Nanobody design against a Populus eL8/eL30/eS12/Gadd45 protein

The target is the ribosomal protein eL8/eL30/eS12/Gadd45 domain-containing protein from Populus.

Target sequence: MVTAKKTKKTHESINNRLALVMKSGKYTLGYKTVLKSLRSSKGKLILLSNNCPPLRKSEIEYYAMLAKVGVHHYNGNNVDLGTACGKYFRVSCLSIVDAGDSDIIKTVPGDH

Starting nanobody, numbered sequentially along the chain: EVQLVESGGGLVQPGGSLRLSCAASGFTFGISIMGWFRQAPGQEREFVALIMSDSSRTDYSDSARGRFTISRDNAKNTVYLQMNSLKPEDTGVYFCAALVRVPGYSGWYSIYWGQGTQVTVSS

Computed backbone of the complex, before any changes:
Amino acid sequence: MVTAKKTKKTHESINNRLALVMKSGKYTLGYKTVLKSLRSSKGKLILLSNNCPPLRKSEIEYYAMLAKVGVHHYNGNNVDLGTACGKYFRVSCLSIVDAGDSDIIKTVPGDH
Amino acid sequence: EVQLVESGGGLVQPGGSLRLSCAASGFTFGISIMGWFRQAPGQEREFVALIMSDSSRTDYSDSARGRFTISRDNAKNTVYLQMNSLKPEDTGVYFCAALVRVPGYSGWYSIYWGQGTQVTVSS
Repeated sequence: MVTAKKTKKTHESINNRLALVMKSGKYTLGYKTVLKSLRSSKGKLILLSNNCPPLRKSEIEYYAMLAKVGVHHYNGNNVDLGTACGKYFRVSCLSIVDAGDSDIIKTVPGDH
Repeated sequence: EVQLVESGGGLVQPGGSLRLSCAASGFTFGISIMGWFRQAPGQEREFVALIMSDSSRTDYSDSARGRFTISRDNAKNTVYLQMNSLKPEDTGVYFCAALVRVPGYSGWYSIYWGQGTQVTVSS
């Protein structure tokens, strides 16, 4: 009983959590502000679209490692991620500063 | 299972040298960003050095620059830290770190740590 909707169901689950961050939390969108959030130790989780330019992705991951912050490679392009953020523009990267009511940071896998 | 195992720590006199090694397993080493951090008693873990997967970029903390060299051997799944001109201020536990895809979770990357190796610089 595995359906084609299983992957989409997982995708929608992270989208719901992200939408809640957009409504109740603090965040920054775009390359320069994402880097600033990491250098100032405010960013808690980074999301990257699957078409984030490779050089920009490398710089973000470098600063995420310095800041000890996890990274999610979103399963969608910058249009998909922008829509998930409730925006009318493309988003190639974003930093979650405060999850608000969302459990997106609490459900981050790894480092168990 | 992701494992990072450091070795090469020890007691050395000021001005001496040590070479730390970190053997990695349980993930794709050749695409991973690797680094070294250190922690003195009562202090937060601080950045020492970082190396990109293809060795195209390295970076160092101000205290390490000019004295320490990070390198990697992708054939041996090993990252190294050559430490020269050691000072008492360099004393601490040195941790290997990697940005690694979390097993079983597509798209998620976290920082994994080794157990650490003790470096003591004293007369």

All structures and binding outcomes here are computed, not measured.

What happens with G35H, which puts a ring on the binder's Gly35, a CDR1 residue that only grazes target Met65? The candidate scores far below the starting design. No reliable complex emerges, perhaps because histidine crowds the space that Met65 needs.

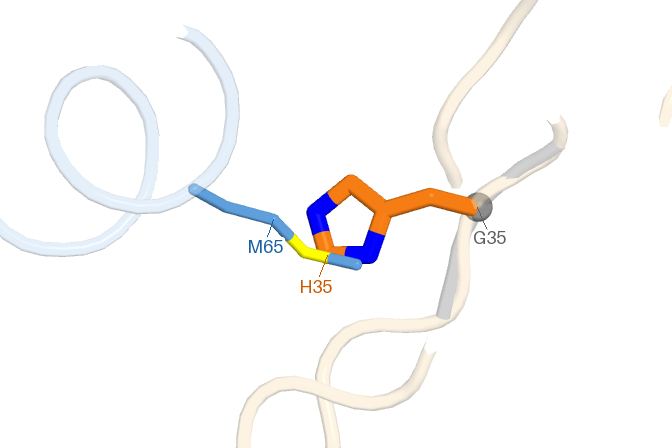
G35H is overlaid on the earlier pose beside target Met65, with the old residue gray, the new orange and the target blue. Throughout, dashed lines are the polar contacts of just the one model drawn; the text counts only contacts that most of the models share.

How does I33A/S56P/V102S/Y105S fare? Binder Ile33 rests on target Glu61 and Met65, Val102 on target Pro109 and Gly110, and Tyr105 on that same proline, while Ser56 has no regular partner. The set is predicted to be strongly deleterious and leaves the binding geometry uncertain. Lost nonpolar surface may be responsible, but no single mutation can be blamed.

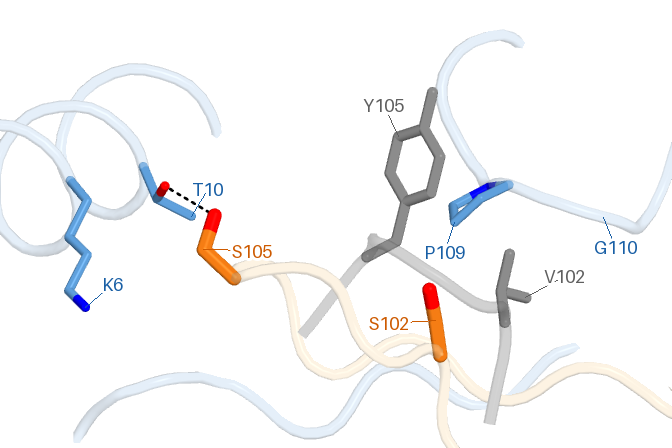
V102S and Y105S are shown with target Lys6, Thr10, Pro109 and Gly110.

In CDR2, binder Leu50 lies against Tyr62 and Met65 on a target helix, so what does L50F do? It gives a much poorer predicted binder that cannot be placed reliably. The rigid ring may be too large for this space.

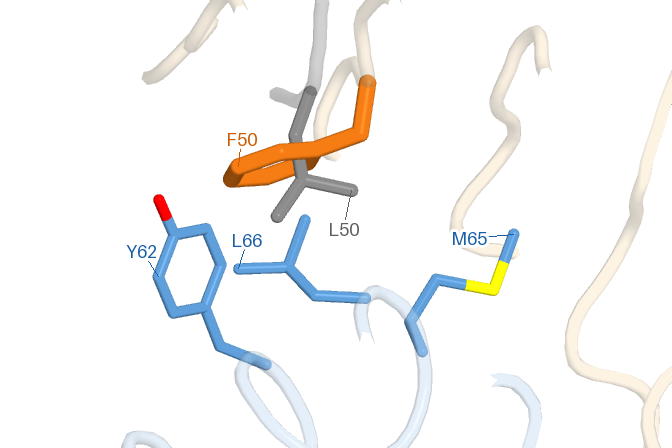
L50F appears with target Tyr62, Met65 and Leu66.

What about A97H at the base of CDR3, where binder Ala97 just brushes target Met65? This scores far below the starting design, with no dependable pose. As at binder position 35, a light contact may mark a spot with little spare room.

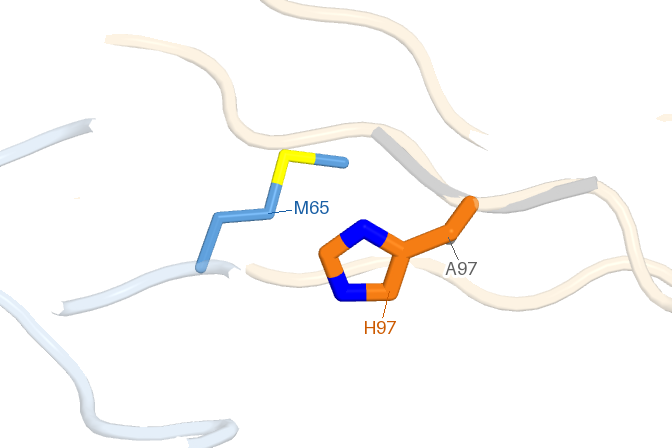
A97H is laid onto the earlier pose next to target Met65.

Binder Met34 in CDR1 also makes only glancing contact with target Met65, so does M34L matter? It is predicted to be beneficial and becomes the running best. Leu34 stays marginal to the interface, while binder Val102 loses target Gly110 and binder Trp108 loses target Pro109. These contacts do not explain the gain.

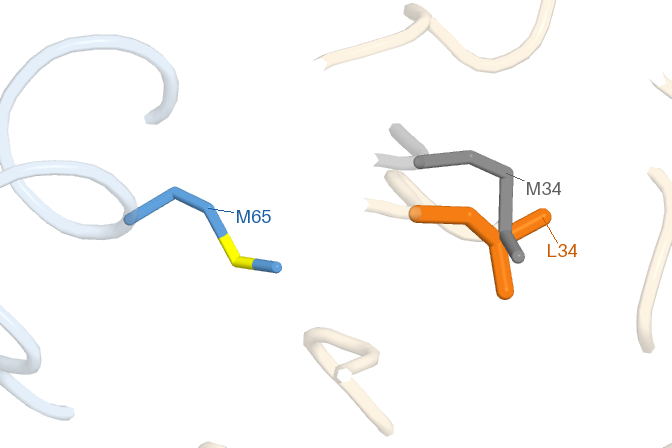
M34L is shown near target Met65.

What does G107Y do in CDR3, where the backbone of binder Gly107 hydrogen-bonds to His72 and His73 on a target strand? The candidate scores below the running best. Tyr107 keeps those bonds, leans on target His73 and Asn75 and hydrogen-bonds to the latter, and the contacts lost with M34L return. The added contacts leave the result unexplained, though this version of the loop may need glycine's flexibility.

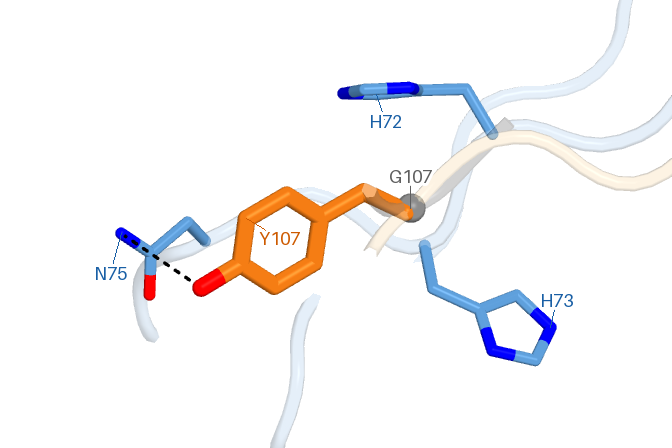
G107Y is drawn with target His72, His73 and Asn75.

Binder Ser110 skims the target loop at Val108, Pro109 and Gly110, so how does S110P turn out? It is predicted to be strongly deleterious. The new proline finds no lasting partner, binder Val102 and Tyr105 leave target Pro109, and binder Trp108 leaves target Ile14. Binder Arg101 gains a salt bridge to target Glu61 and binder Ser106 meets target Asn75, suggesting that proline's constrained backbone rearranges CDR3.

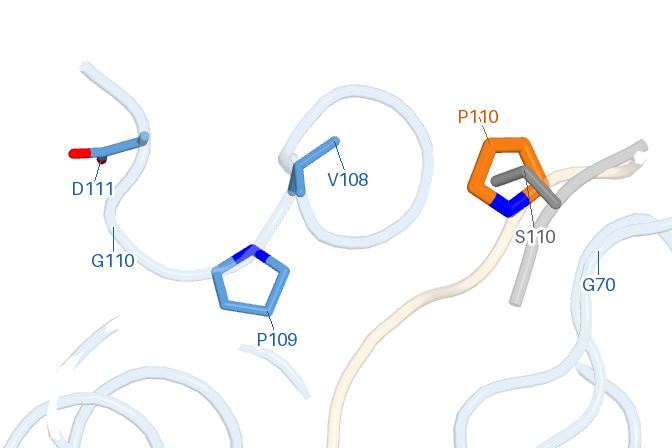
S110P appears with target Gly70, Val108, Pro109, Gly110 and Asp111.

What follows from Y109L, given that binder Tyr109 touches target Val71 and His73 and shares a backbone hydrogen bond with Val71? The result is a better predicted binder, carried forward with M34L. Leu109 preserves those interactions, and binder Trp108 regains target Pro109. A smaller nonpolar side chain may settle more easily against the strand.

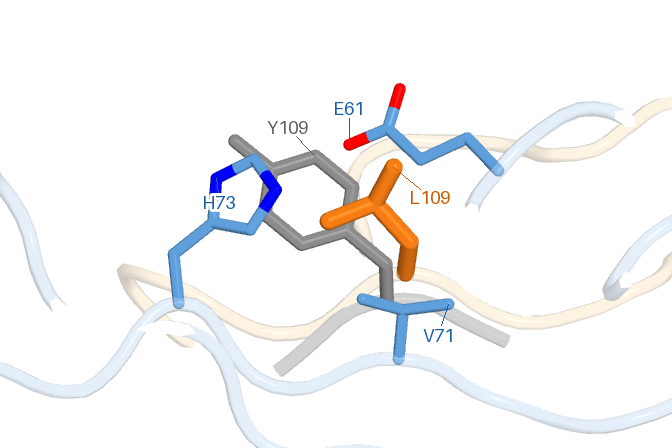
Y109L is shown with target Glu61, Val71 and His73.

Where does I33M/M52I/D59E/Y112F land? Binder Ile33 touches target Glu61, binder Met52 and Asp59 meet target Tyr62, the aspartate with a hydrogen bond, and binder Tyr112 lies on target Gly110 and His112. The candidate scores far below the running best. Met33 reaches more of the helix, but Ile52 and Phe112 disengage, the new glutamate lacks the hydrogen bond, and binder Phe37 loses target Lys68. Any of these losses could contribute.

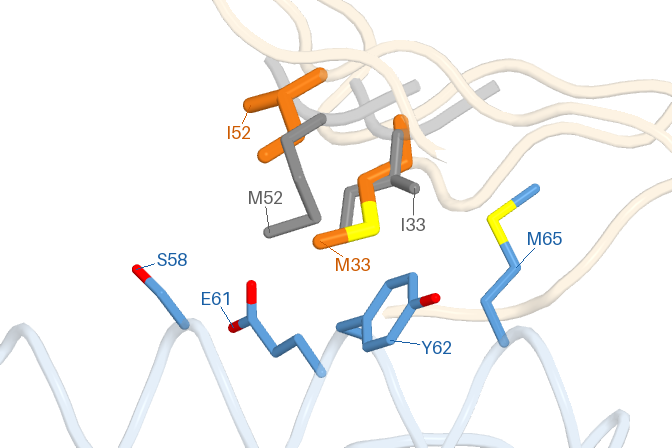
I33M and M52I are drawn with target Ser58, Glu61, Tyr62 and Met65.

How does CDR3 respond to A97F/L99T/G107N/S110Y? The four original residues respectively graze target Met65, rest on target Glu61, hydrogen-bond to target His72 and His73, and engage target Pro109 and Gly110. This is a much poorer predicted binder, without a trustworthy pose. Crowding by two new rings is plausible, although the individual effects cannot be separated.

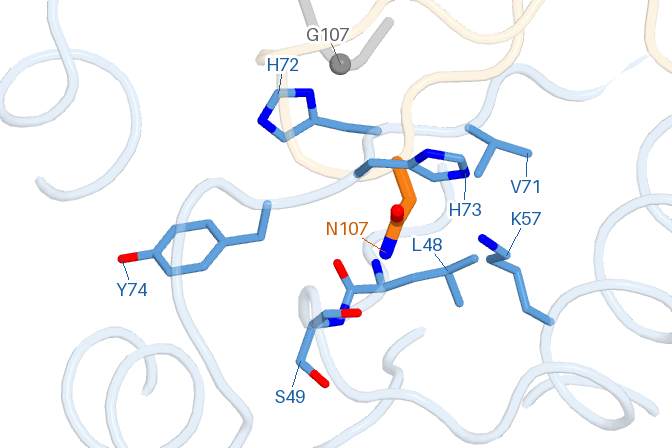
G107N is overlaid on the earlier pose with target Leu48, Ser49, Lys57, Val71, His72, His73 and Tyr74.

With binder Leu109 in place and Gly107 still bonded to target His72 and His73, what does G107Y do now? It scores far below the running best. Tyrosine again keeps the backbone bonds and adds a hydrogen bond to target Asn75, so the cost may lie in loop shape, which contacts alone do not reveal.

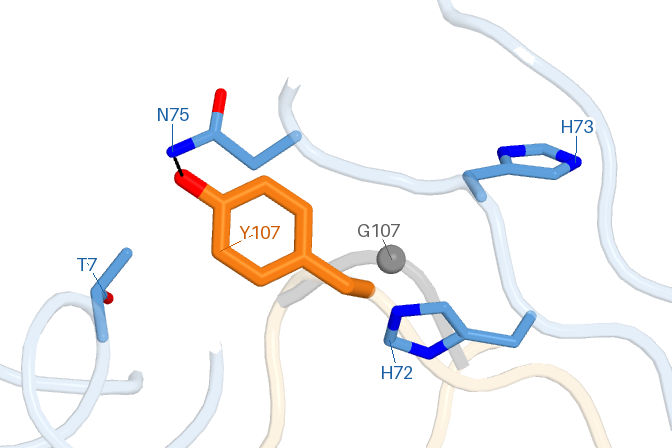
G107Y appears with target Thr7, His72, His73 and Asn75.

What happens when L50K puts a charge where binder Leu50 meets target Tyr62 and Met65? The mutation is predicted to be strongly deleterious, and no convincing complex forms. Burying a charge is probably costly; together with L50F, this suggests that the site selects for both size and nonpolar character.

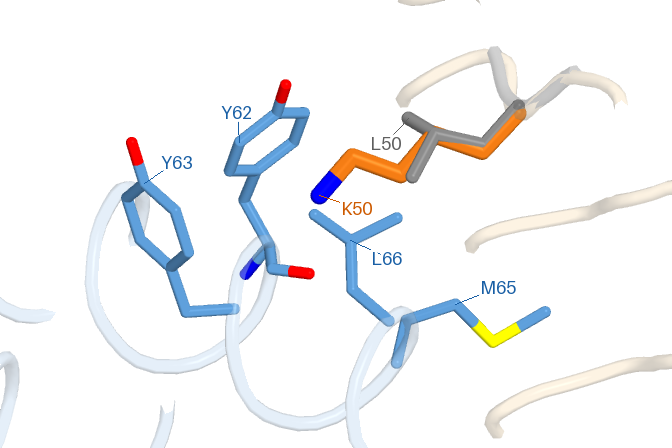
L50K is laid onto the earlier pose with target Tyr62, Tyr63, Met65 and Leu66.

What about S56D/Y105F/S106G/G107Y? Binder Ser56 has no consistent contact, Tyr105 rests on target Pro109, Ser106 brushes target His72, and Gly107 bonds to the target strand. This candidate scores above the running best and replaces it. Phe105 now nestles among target Thr10, His11, Ile14 and Tyr74, its backbone bonding to target His72 and Asn75. Tyr107 keeps the strand bonds and adds packing and a hydrogen bond with target His73, while Asp56 stays free and Gly106 makes only light contact. Nearby contacts shift, with binder Trp108 losing its hydrogen bond to target His72. Glycine at 106 may let the loop seat phenylalanine and accommodate a tyrosine that is unfavorable alone, but no candidate isolates this.

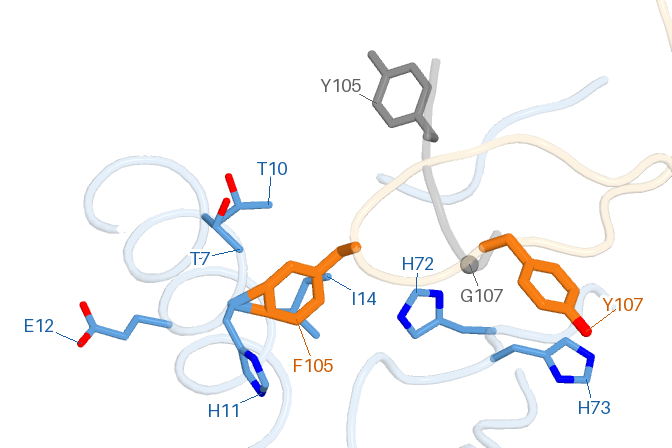
Y105F and G107Y are shown, the old binder laid onto the new pose, with target Thr7, Thr10, His11, Glu12, Ile14, His72 and His73.

Does L34I change anything where binder Leu34 grazes target Met65? It is predicted to be neutral, and leucine stays. Isoleucine makes the same faint contact, so either branched shape seems to fit.

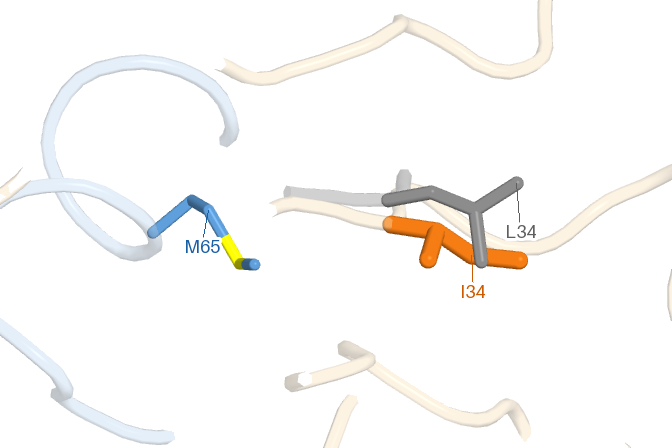
L34I is drawn beside target Met65.

Binder Tyr112 lies against target Gly110 and hydrogen-bonds to its backbone, so what comes of Y112K? A much poorer predicted binder results. Lysine only skims target Gly110 and Asp111, and binder Leu50, Ser110 and Ile111 lose packing against target Met65, Pro109 and Lys68, respectively. Tyrosine may steady this target loop in a way that a flexible chain cannot.

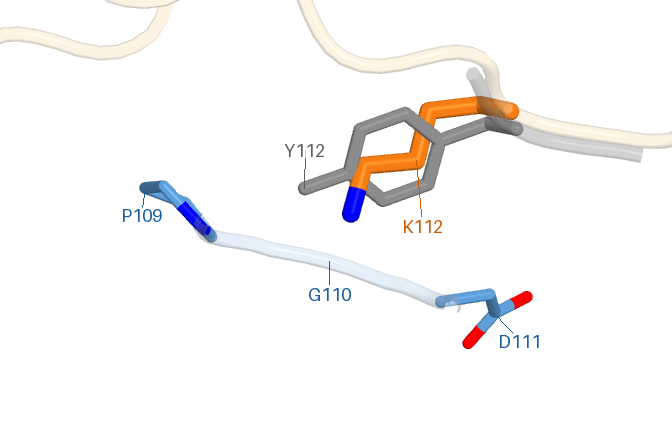
Y112K appears with target Pro109, Gly110 and Asp111.

What if L109Y restores tyrosine where binder Leu109 now touches target Glu61 and His73 and bonds to the backbone of target Val71? The reversal scores below the running best. Packing with His73 disappears, as does the backbone bond from binder Phe105 to target Asn75. Leucine is thus preferred in both loop settings, possibly for its smaller size.

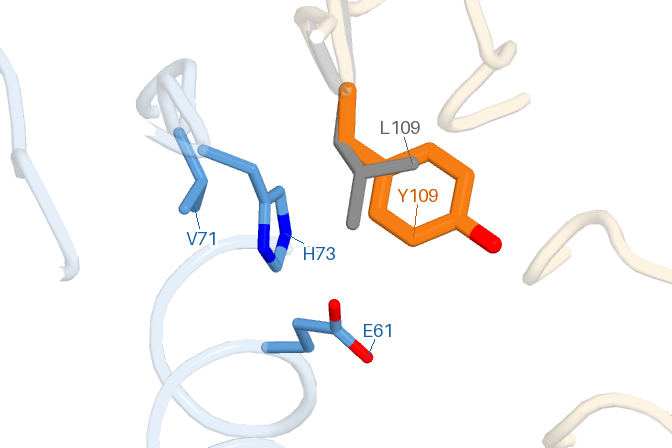
L109Y is shown with target Glu61, Val71 and His73.

How does I33T fare, placing a hydroxyl where binder Ile33 meets target Glu61 and Met65? It scores about level with the running best and is not kept. Thr33 hydrogen-bonds to Glu61 and still touches Met65, so a polar bond may offset the lost nonpolar surface.

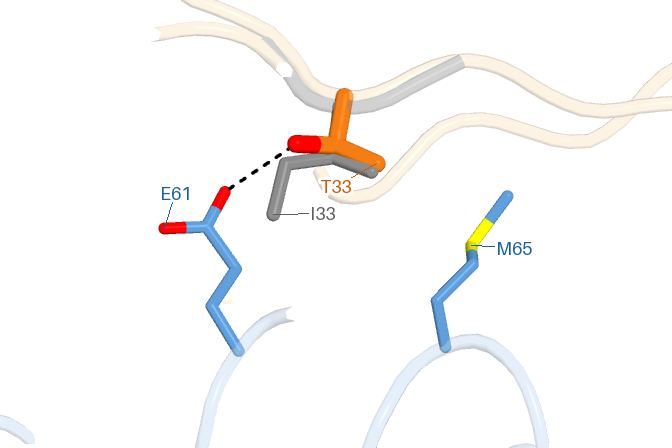
I33T is drawn with target Glu61 and Met65.

The best design overall carries M34L/S56D/Y105F/S106G/G107Y/Y109L. It is a far better predicted binder than the start, and its interface is modelled with confidence.

Final sequence: EVQLVESGGGLVQPGGSLRLSCAASGFTFGISILGWFRQAPGQEREFVALIMSDSDRTDYSDSARGRFTISRDNAKNTVYLQMNSLKPEDTGVYFCAALVRVPGFGYWLSIYWGQGTQVTVSS

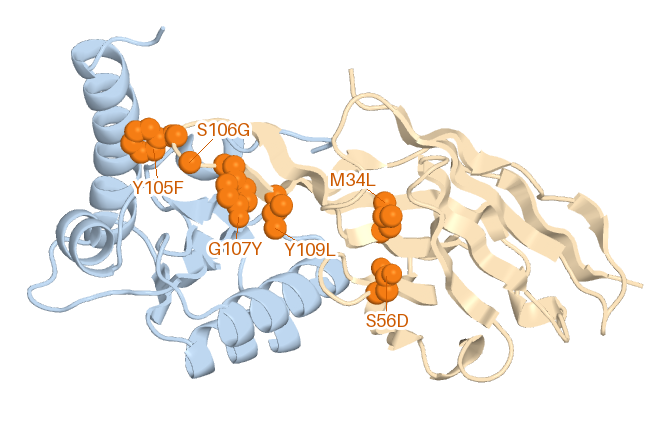
The final complex has the target pale blue and the binder pale orange, with side chains that differ from the start as orange spheres.

The predictions favor a binder that covers the target helix around Tyr62 and Met65 while pairing its CDR3 backbone with the neighboring strand. At the helix, binder position 50 favors leucine over a ring or a positive charge, positions 35 and 97 do best left small, and position 33 accepts isoleucine or threonine. Leucine or isoleucine suits position 34. Around this patch, binder Arg57 forms a salt bridge with target Glu59, binder Asp59 hydrogen-bonds to target Tyr62, and framework Phe37 and Trp113 meet target Lys68, although none is tested alone.

In CDR3, the predictions favor Phe105, Gly106 and Tyr107 as a group, which arrives together with Asp56 in CDR2. They also favor a compact nonpolar Leu109 on the target strand and Tyr112 against target Gly110, while the unchanged binder Trp108 covers target Leu45, His72, Val108 and Pro109. They argue against proline at binder position 110, lysine at 112, and tyrosine at 107 on its own, where extra contacts do not make a better predicted binder.